# Side-chain swaps in a nanobody against a DUF433 protein

The target is a DUF433 domain-containing protein from Cyanophyceae.

Target sequence: MNTQLANSLAEAVSALSLEDFQAFQAALLEHMVRKTPGVAGGHACVRNTRIAVWTLISLAQQGADDEGLVRNFPGLTPFDLLAVRVYYQAHQTEIDGLIASHHSEDAWDAV

Starting nanobody, numbered sequentially: QVQLVESGGGLVQAGGSLRLSCAASGFTGRILYLHWYRQAPGKEREWVAAIEWGNGNTHYADSVKGRFTISRDNAKNTVYLQMNSLKPEDTAVYYCNVDALGRGYGEEEYWGQGTQVTVSS

Folding the sequences together gives this model.
Amino acid sequence: MNTQLANSLAEAVSALSLEDFQAFQAALLEHMVRKTPGVAGGHACVRNTRIAVWTLISLAQQGADDEGLVRNFPGLTPFDLLAVRVYYQAHQTEIDGLIASHHSEDAWDAV
Amino acid sequence: QVQLVESGGGLVQAGGSLRLSCAASGFTGRILYLHWYRQAPGKEREWVAAIEWGNGNTHYADSVKGRFTISRDNAKNTVYLQMNSLKPEDTAVYYCNVDALGRGYGEEEYWGQGTQVTVSS
């Protein structure tokens, strides 16, 4: 844990003008949700994790609450879930399409 | 308990072909993705290919695109990696990797033991 780095970043962010703070927020959200080749089909994931946005949104739609999600996905933070919801609001067609495309039950049904 | 068993590795000359299999058993939750990774001696493990279980979409690393094909058998819990036009650079231990959603909806990751592929020139 690098407390000096964390404090330095927070100090820099808190000193931003309103316009620059809004630009920072947009930039931060873009880094908090990433698409990486070879990770979860290349779909939007939380930060550098393998946890896909569509998976989290699908589970929330099925009744999972934030506490349950954080508990059941190691490395997931409440702040990540905020970013996931903001991403979903801006990218509903993308995420809804992924959720719909993964409704196939034939993968392990024959077990 | 979950098991992933790779097979099909071996020694092959450059330009040849091999077909790897990953047999999966013991899953009680939902499989999301199956990946193939490889690791050459002295190198970091690198991603090779993936299949999305729910929709069948496939993805490939640039180094293997056009030469390797990932597929699954709908009647069996088996995924294949067809490797054509093999090069000495493809020499590695190949690992099957599964991302799954457990019964409690937590994400689970599983790895196989690996199968050796050796491509001689």

All structures here are modeled, so every effect on binding is a prediction rather than a measurement.

1. The first mutant changes CDR1 leucine 32, which rests against target Trp54, to valine. With this swap in the binder, predicted affinity falls. The mutant has no reliable pose, though valine may simply be too short to reach the indole ring.

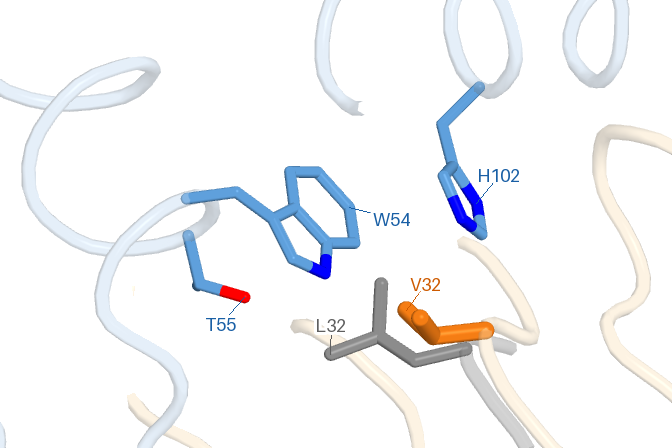
Leucine 32 to valine near target Trp54, Thr55 and His102, with the old side chain gray, the new one orange and target residues blue. These views use one predicted model apiece and draw its polar contacts as dashes; the discussion ignores those that don't recur across predictions.

2. CDR2 asparagine 55, which touches and hydrogen-bonds to target Ser101, changes to aspartate. Given this swap, the binder is predicted to bind worse. No dependable pose emerges. Aspartate keeps the shape but adds a charge and cannot donate a hydrogen bond, and either difference could matter.

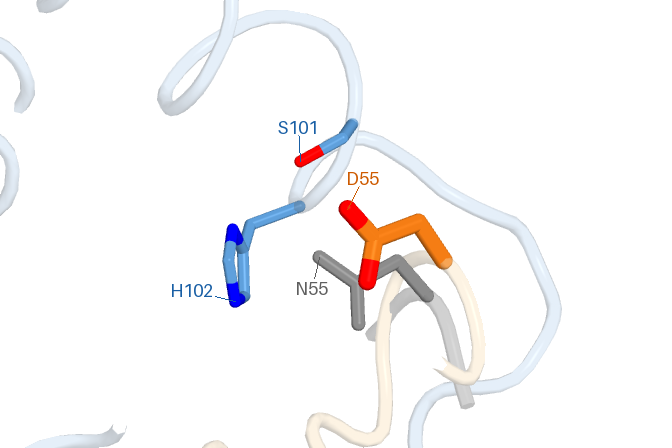
Asparagine 55 to aspartate beside target Ser101 and His102.

3. CDR3 tyrosine 105, lying against target Leu59, Ala64 and Asn72, becomes phenylalanine. This sequence is predicted to bind about as tightly as before, and the starting design remains the parent sequence. Phe105 keeps only Leu59, while hydrogen bonds appear from binder Asn55 to target His102 and from the binder's Gly104 backbone to target Asn72. The hydroxyl seems dispensable, perhaps because these gains offset its loss.

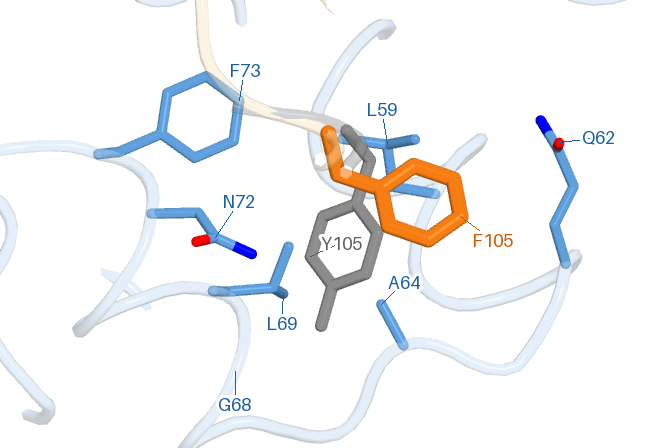
Tyrosine 105 to phenylalanine among target Leu59, Ala64, Asn72 and Phe73.

4. CDR2 glycine 54, which only grazes target Ser101, His102 and Ser104, becomes serine. Predicted affinity holds, and the swap is not kept. Ser54 meets target His102, and the binder's Gly104 backbone again bonds to target Asn72. There seems to be room for a side chain here, though this small one adds little.

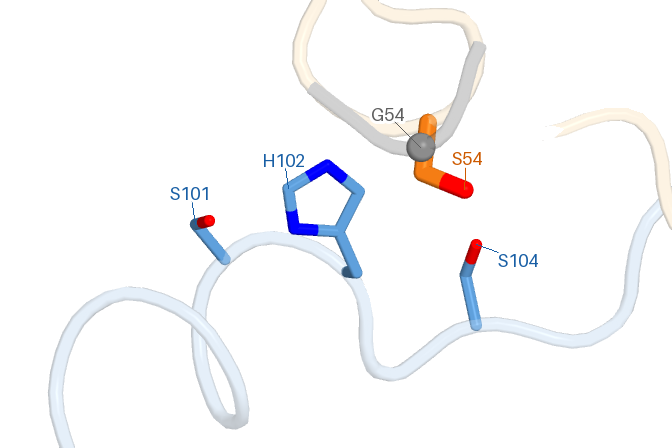
Glycine 54 to serine near target Ser101, His102 and Ser104.

5. This mutant combines leucine 32 to isoleucine, at target Trp54, with asparagine 55 to aspartate, at target Ser101. Given both, the binder is expected to bind far worse. Its pose is uncertain. Aspartate was already unfavorable alone, and the steeper drop suggests that isoleucine, branched near the backbone like valine, also fits poorly.

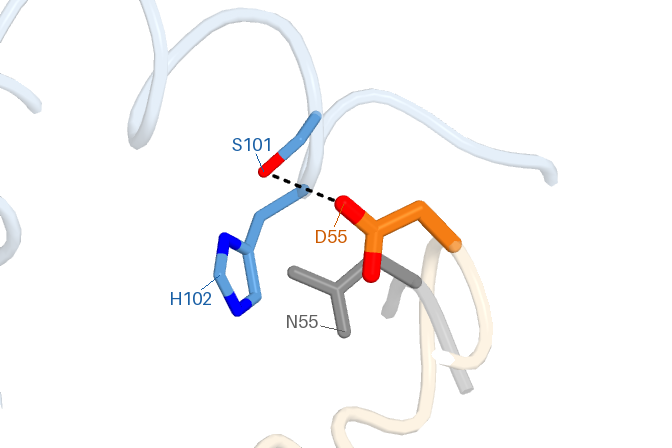
Asparagine 55 to aspartate, one of the paired swaps, beside target Ser101 and His102.

6. In CDR1, isoleucine 31 to leucine accompanies tyrosine 33 to histidine. Ile31 leans on target Trp108, while Tyr33 covers target Ala40 and Gly41 and hydrogen-bonds to target Trp54. The resulting sequence is predicted to bind far more loosely. Without a trustworthy pose, this mutant cannot show which swap is responsible.

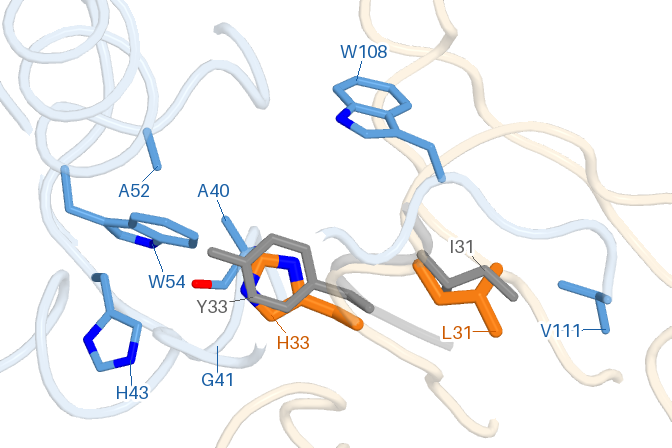
Tyrosine 33 to histidine and isoleucine 31 to leucine, with target Ala40, Gly41, Trp54, Trp108 and Val111.

7. In CDR2, glycine 54 to arginine comes with asparagine 57 to aspartate. Gly54 skims target Ser101, His102 and Ser104, and Asn57 has no lasting contact. When you put both into the binder, predicted affinity rises, and this becomes the parent sequence. Arg54 reaches target His102 and Trp108, while Asp57 still has no steady partner. Binder Gly26 and Phe27 form backbone hydrogen bonds with target Val111, which Phe27 also touches. Arginine's reach is a plausible explanation, but neither swap is tested alone.

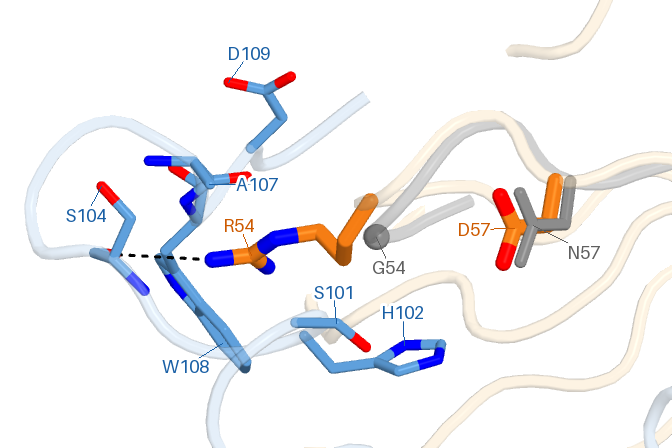
Glycine 54 to arginine and asparagine 57 to aspartate, with target His102, Ser104, Trp108 and Asp109.

8. Isoleucine 31, now against target Val111, changes to leucine on its own. The binder is then expected to bind far worse. Leu31 still touches Val111, and binder Tyr37 gains a hydrogen bond to the target's Gly38 backbone, but binder Glu52 loses its packing against target His102 and Asn55 its hydrogen bond there. The altered branching may shift the neighboring loop, and could also have contributed in mutant 6.

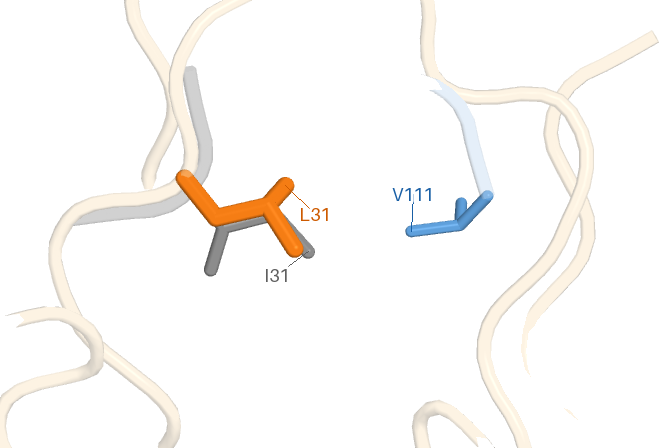
Isoleucine 31 to leucine beside target Val111.

9. In CDR3, glycine 104 to glutamate joins glutamate 107 to leucine. Gly104 bonds to target Asn72 through its backbone, and Glu107 lies against target Phe73. This sequence is predicted to bind more tightly and becomes the parent. Glu104 keeps the backbone bond, and Leu107 touches target Arg50, Ile51 and Phe73, although binder Gly26 and Phe27 lose their backbone bonds to target Val111. Leucine probably suits this largely nonpolar patch better than a carboxylate does, but the gain belongs to the pair.

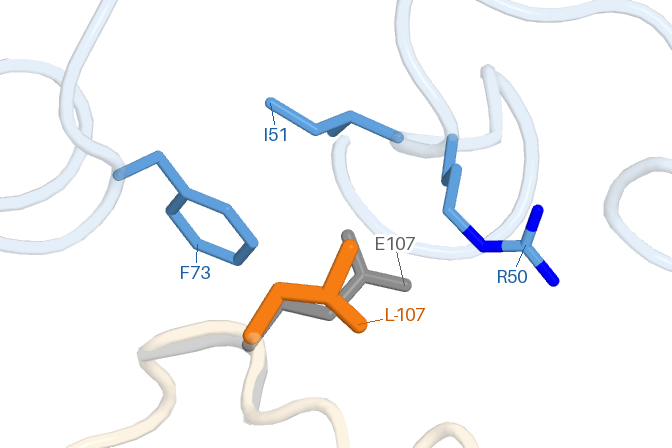
Glutamate 107 to leucine among target Arg50, Ile51 and Phe73.

10. CDR3 glycine 106, in faint contact with target Asn72 and Phe73, becomes tyrosine. With this swap, predicted affinity falls. Tyr106 settles against target Asn72, and binder Arg54 adds contact with target Ser104. These gains do not explain the decline; the loop may need glycine's flexibility.

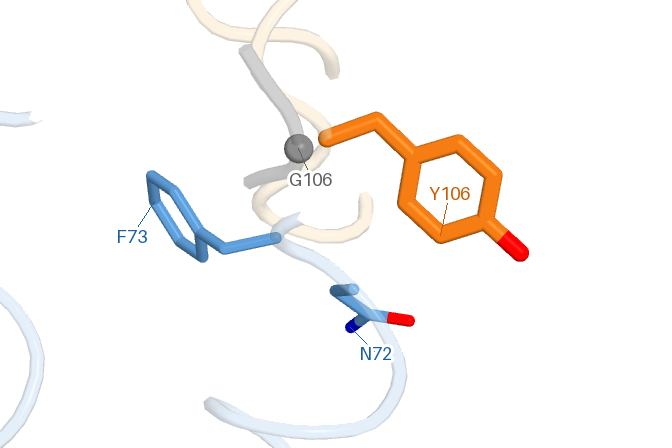
Glycine 106 to tyrosine near target Asn72 and Phe73.

11. This mutant pairs glutamate 52 to aspartate with arginine 54 to glutamine. Glu52 touches and hydrogen-bonds to target His43 and His102, while Arg54 lies along His102 and bonds to the target's Ser104 backbone. Given both swaps, the binder is predicted to bind far worse. No convincing pose is found. Both side chains shorten and position 54 loses its charge, so either could fail to engage its partners.

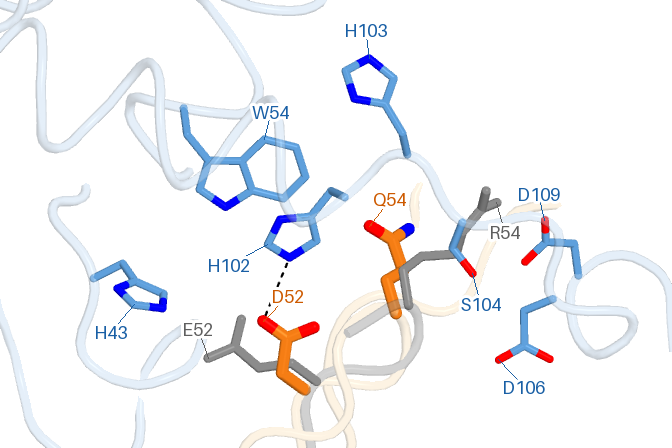
Arginine 54 to glutamine and glutamate 52 to aspartate, with target His43, His102 and Ser104.

12. Leucine 107, nestled against target Arg50, Ile51 and Phe73, becomes tyrosine. The sequence containing it is predicted to bind more loosely. Tyr107 keeps Phe73 and gains a backbone hydrogen bond with target Asn72, but leaves Arg50 and Ile51. Elsewhere, binder Asn97 bonds to target Arg50 and binder Leu101 meets target Thr55. The flat ring may fit this patch less well than leucine does.

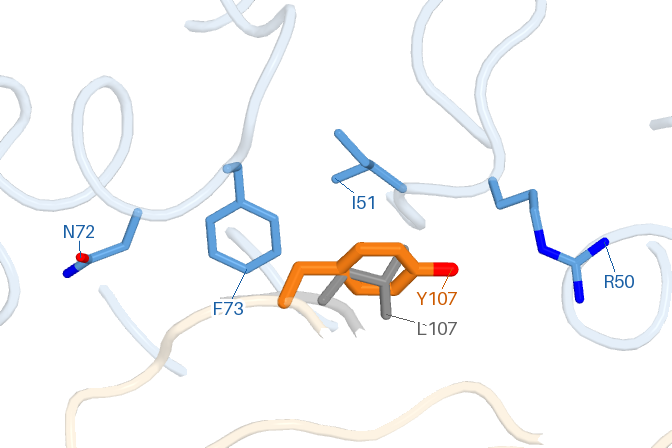
Leucine 107 to tyrosine near target Arg50, Ile51, Asn72 and Phe73.

13. Tyrosine 33, which covers target Ala40 and Gly41 and hydrogen-bonds to target Trp54, changes to leucine. Predicted affinity holds, and the parent sequence stays. Leu33 retains only Ala40, while binder Leu101 gains target Thr55 and binder Trp47 loses target Pro37. Nonpolar contact with Ala40 may be enough, leaving the tyrosine's hydrogen bond optional.

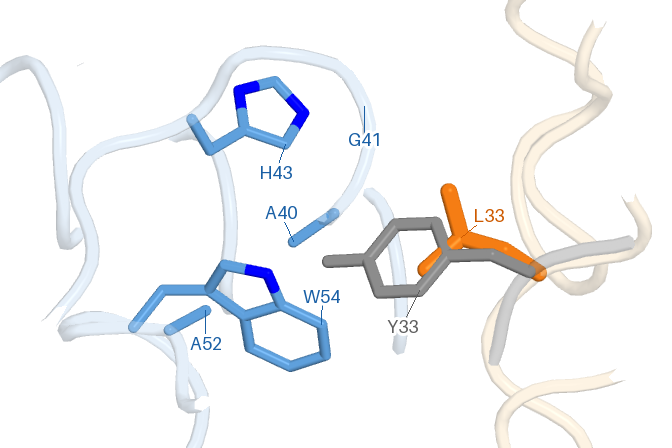
Tyrosine 33 to leucine near target Ala40, Gly41 and Trp54.

14. Asparagine 55, still touching and hydrogen-bonded to target Ser101, becomes leucine. Given this swap, the binder is expected to bind far worse. The model yields no reliable pose. Since both charged aspartate and nonpolar leucine fare poorly, the site appears to prefer a neutral amide that can donate a hydrogen bond.

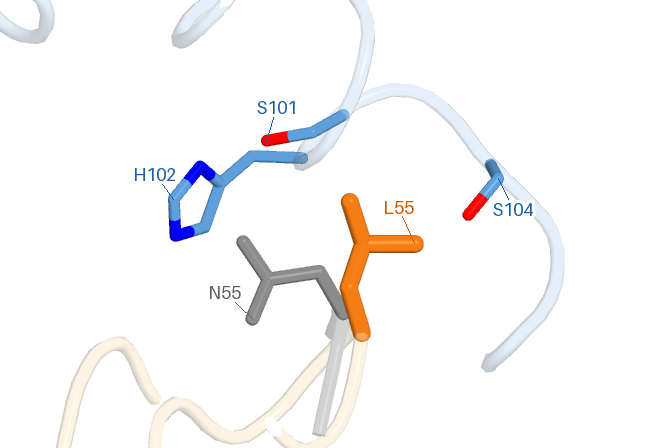
Asparagine 55 to leucine, laid onto the parent's pose, near target Ser101, His102 and Ser104.

15. CDR3 aspartate 99, which forms a salt bridge with target Arg50, becomes glutamate. This sequence is predicted to bind more tightly and becomes the parent. Glu99 keeps the bridge and also lies against Arg50, while binder Tyr37, Leu107 and Glu109 lose their hydrogen bond, packing and salt bridge to that arginine, respectively. The extra methylene may position the charge well enough to outweigh those losses.

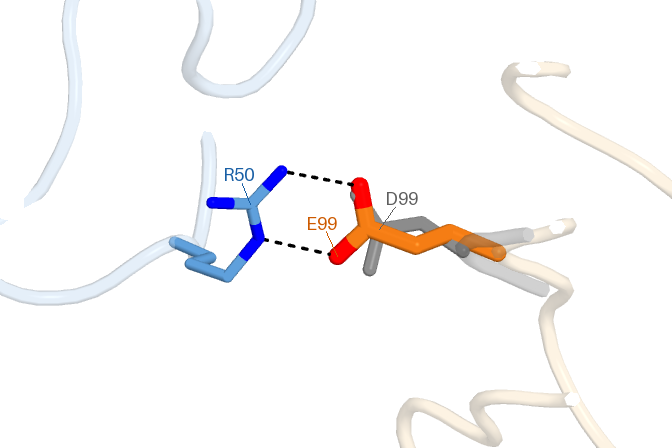
Aspartate 99 to glutamate beside target Arg50.

16. This mutant combines arginine 54 to glycine with glutamate 99 to aspartate. Arg54 now lies along target His102, bonds to the backbones of target His102 and Ser104, and forms a salt bridge with target Asp109; Glu99 pairs with target Arg50. With both swaps, predicted affinity falls. Gly54 only brushes target Ser101 and His102, and Asp99 keeps just the salt bridge. Binder Tyr37 and Leu107 regain target Arg50, and Ile31 meets target Trp108, apparently without compensating. The result fits the earlier gains but does not separate the swaps.

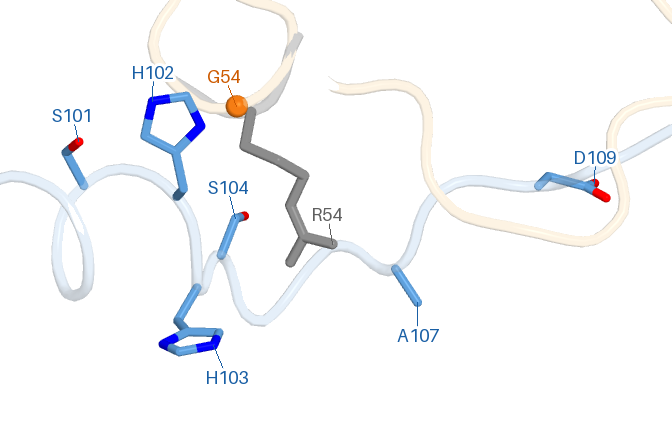
Arginine 54 to glycine near target His102, Ser104 and Asp109.

The best design is mutant 15, which carries glycine 54 to arginine, asparagine 57 to aspartate, aspartate 99 to glutamate, glycine 104 to glutamate and glutamate 107 to leucine. It is predicted to bind far better than the starting nanobody, with moderate confidence in the modeled interface.

Final sequence: QVQLVESGGGLVQAGGSLRLSCAASGFTGRILYLHWYRQAPGKEREWVAAIEWRNGDTHYADSVKGRFTISRDNAKNTVYLQMNSLKPEDTAVYYCNVEALGREYGLEEYWGQGTQVTVSS

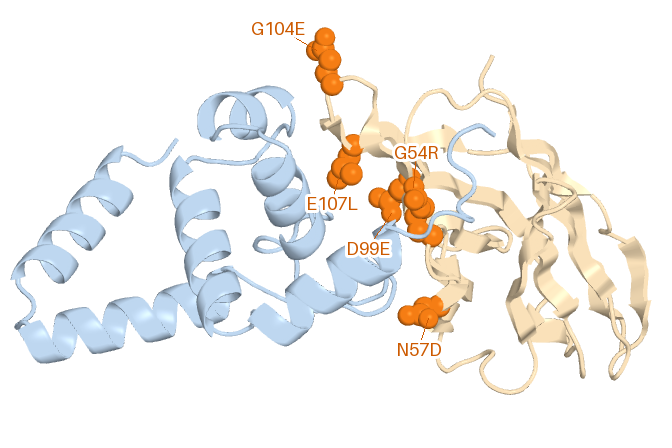
The final complex, with the target pale blue, the binder pale orange and side chains that differ from the start as orange spheres.

For this target, the predictions favor an acid at binder position 99 facing target Arg50, with glutamate preferred over aspartate. Around target Ser101 and His102, they favor polar side chains: the neutral amide of Asn55 and, on evidence from paired swaps, the long Glu52 and Arg54, the latter reaching target Asp109.

At nonpolar contacts, shape appears to matter. The models prefer binder Ile31 against target Val111, Leu32 against target Trp54, and Leu107 against target Ile51 and Phe73. Positions 33 and 105 are more forgiving, accepting leucine and phenylalanine respectively, while the contributions of Asp57 and Glu104 remain unresolved. The predictions argue against altering the branching at 31 or 32, placing aspartate or leucine at 55, shortening 52 and 54 together, and putting tyrosine at 106 or 107.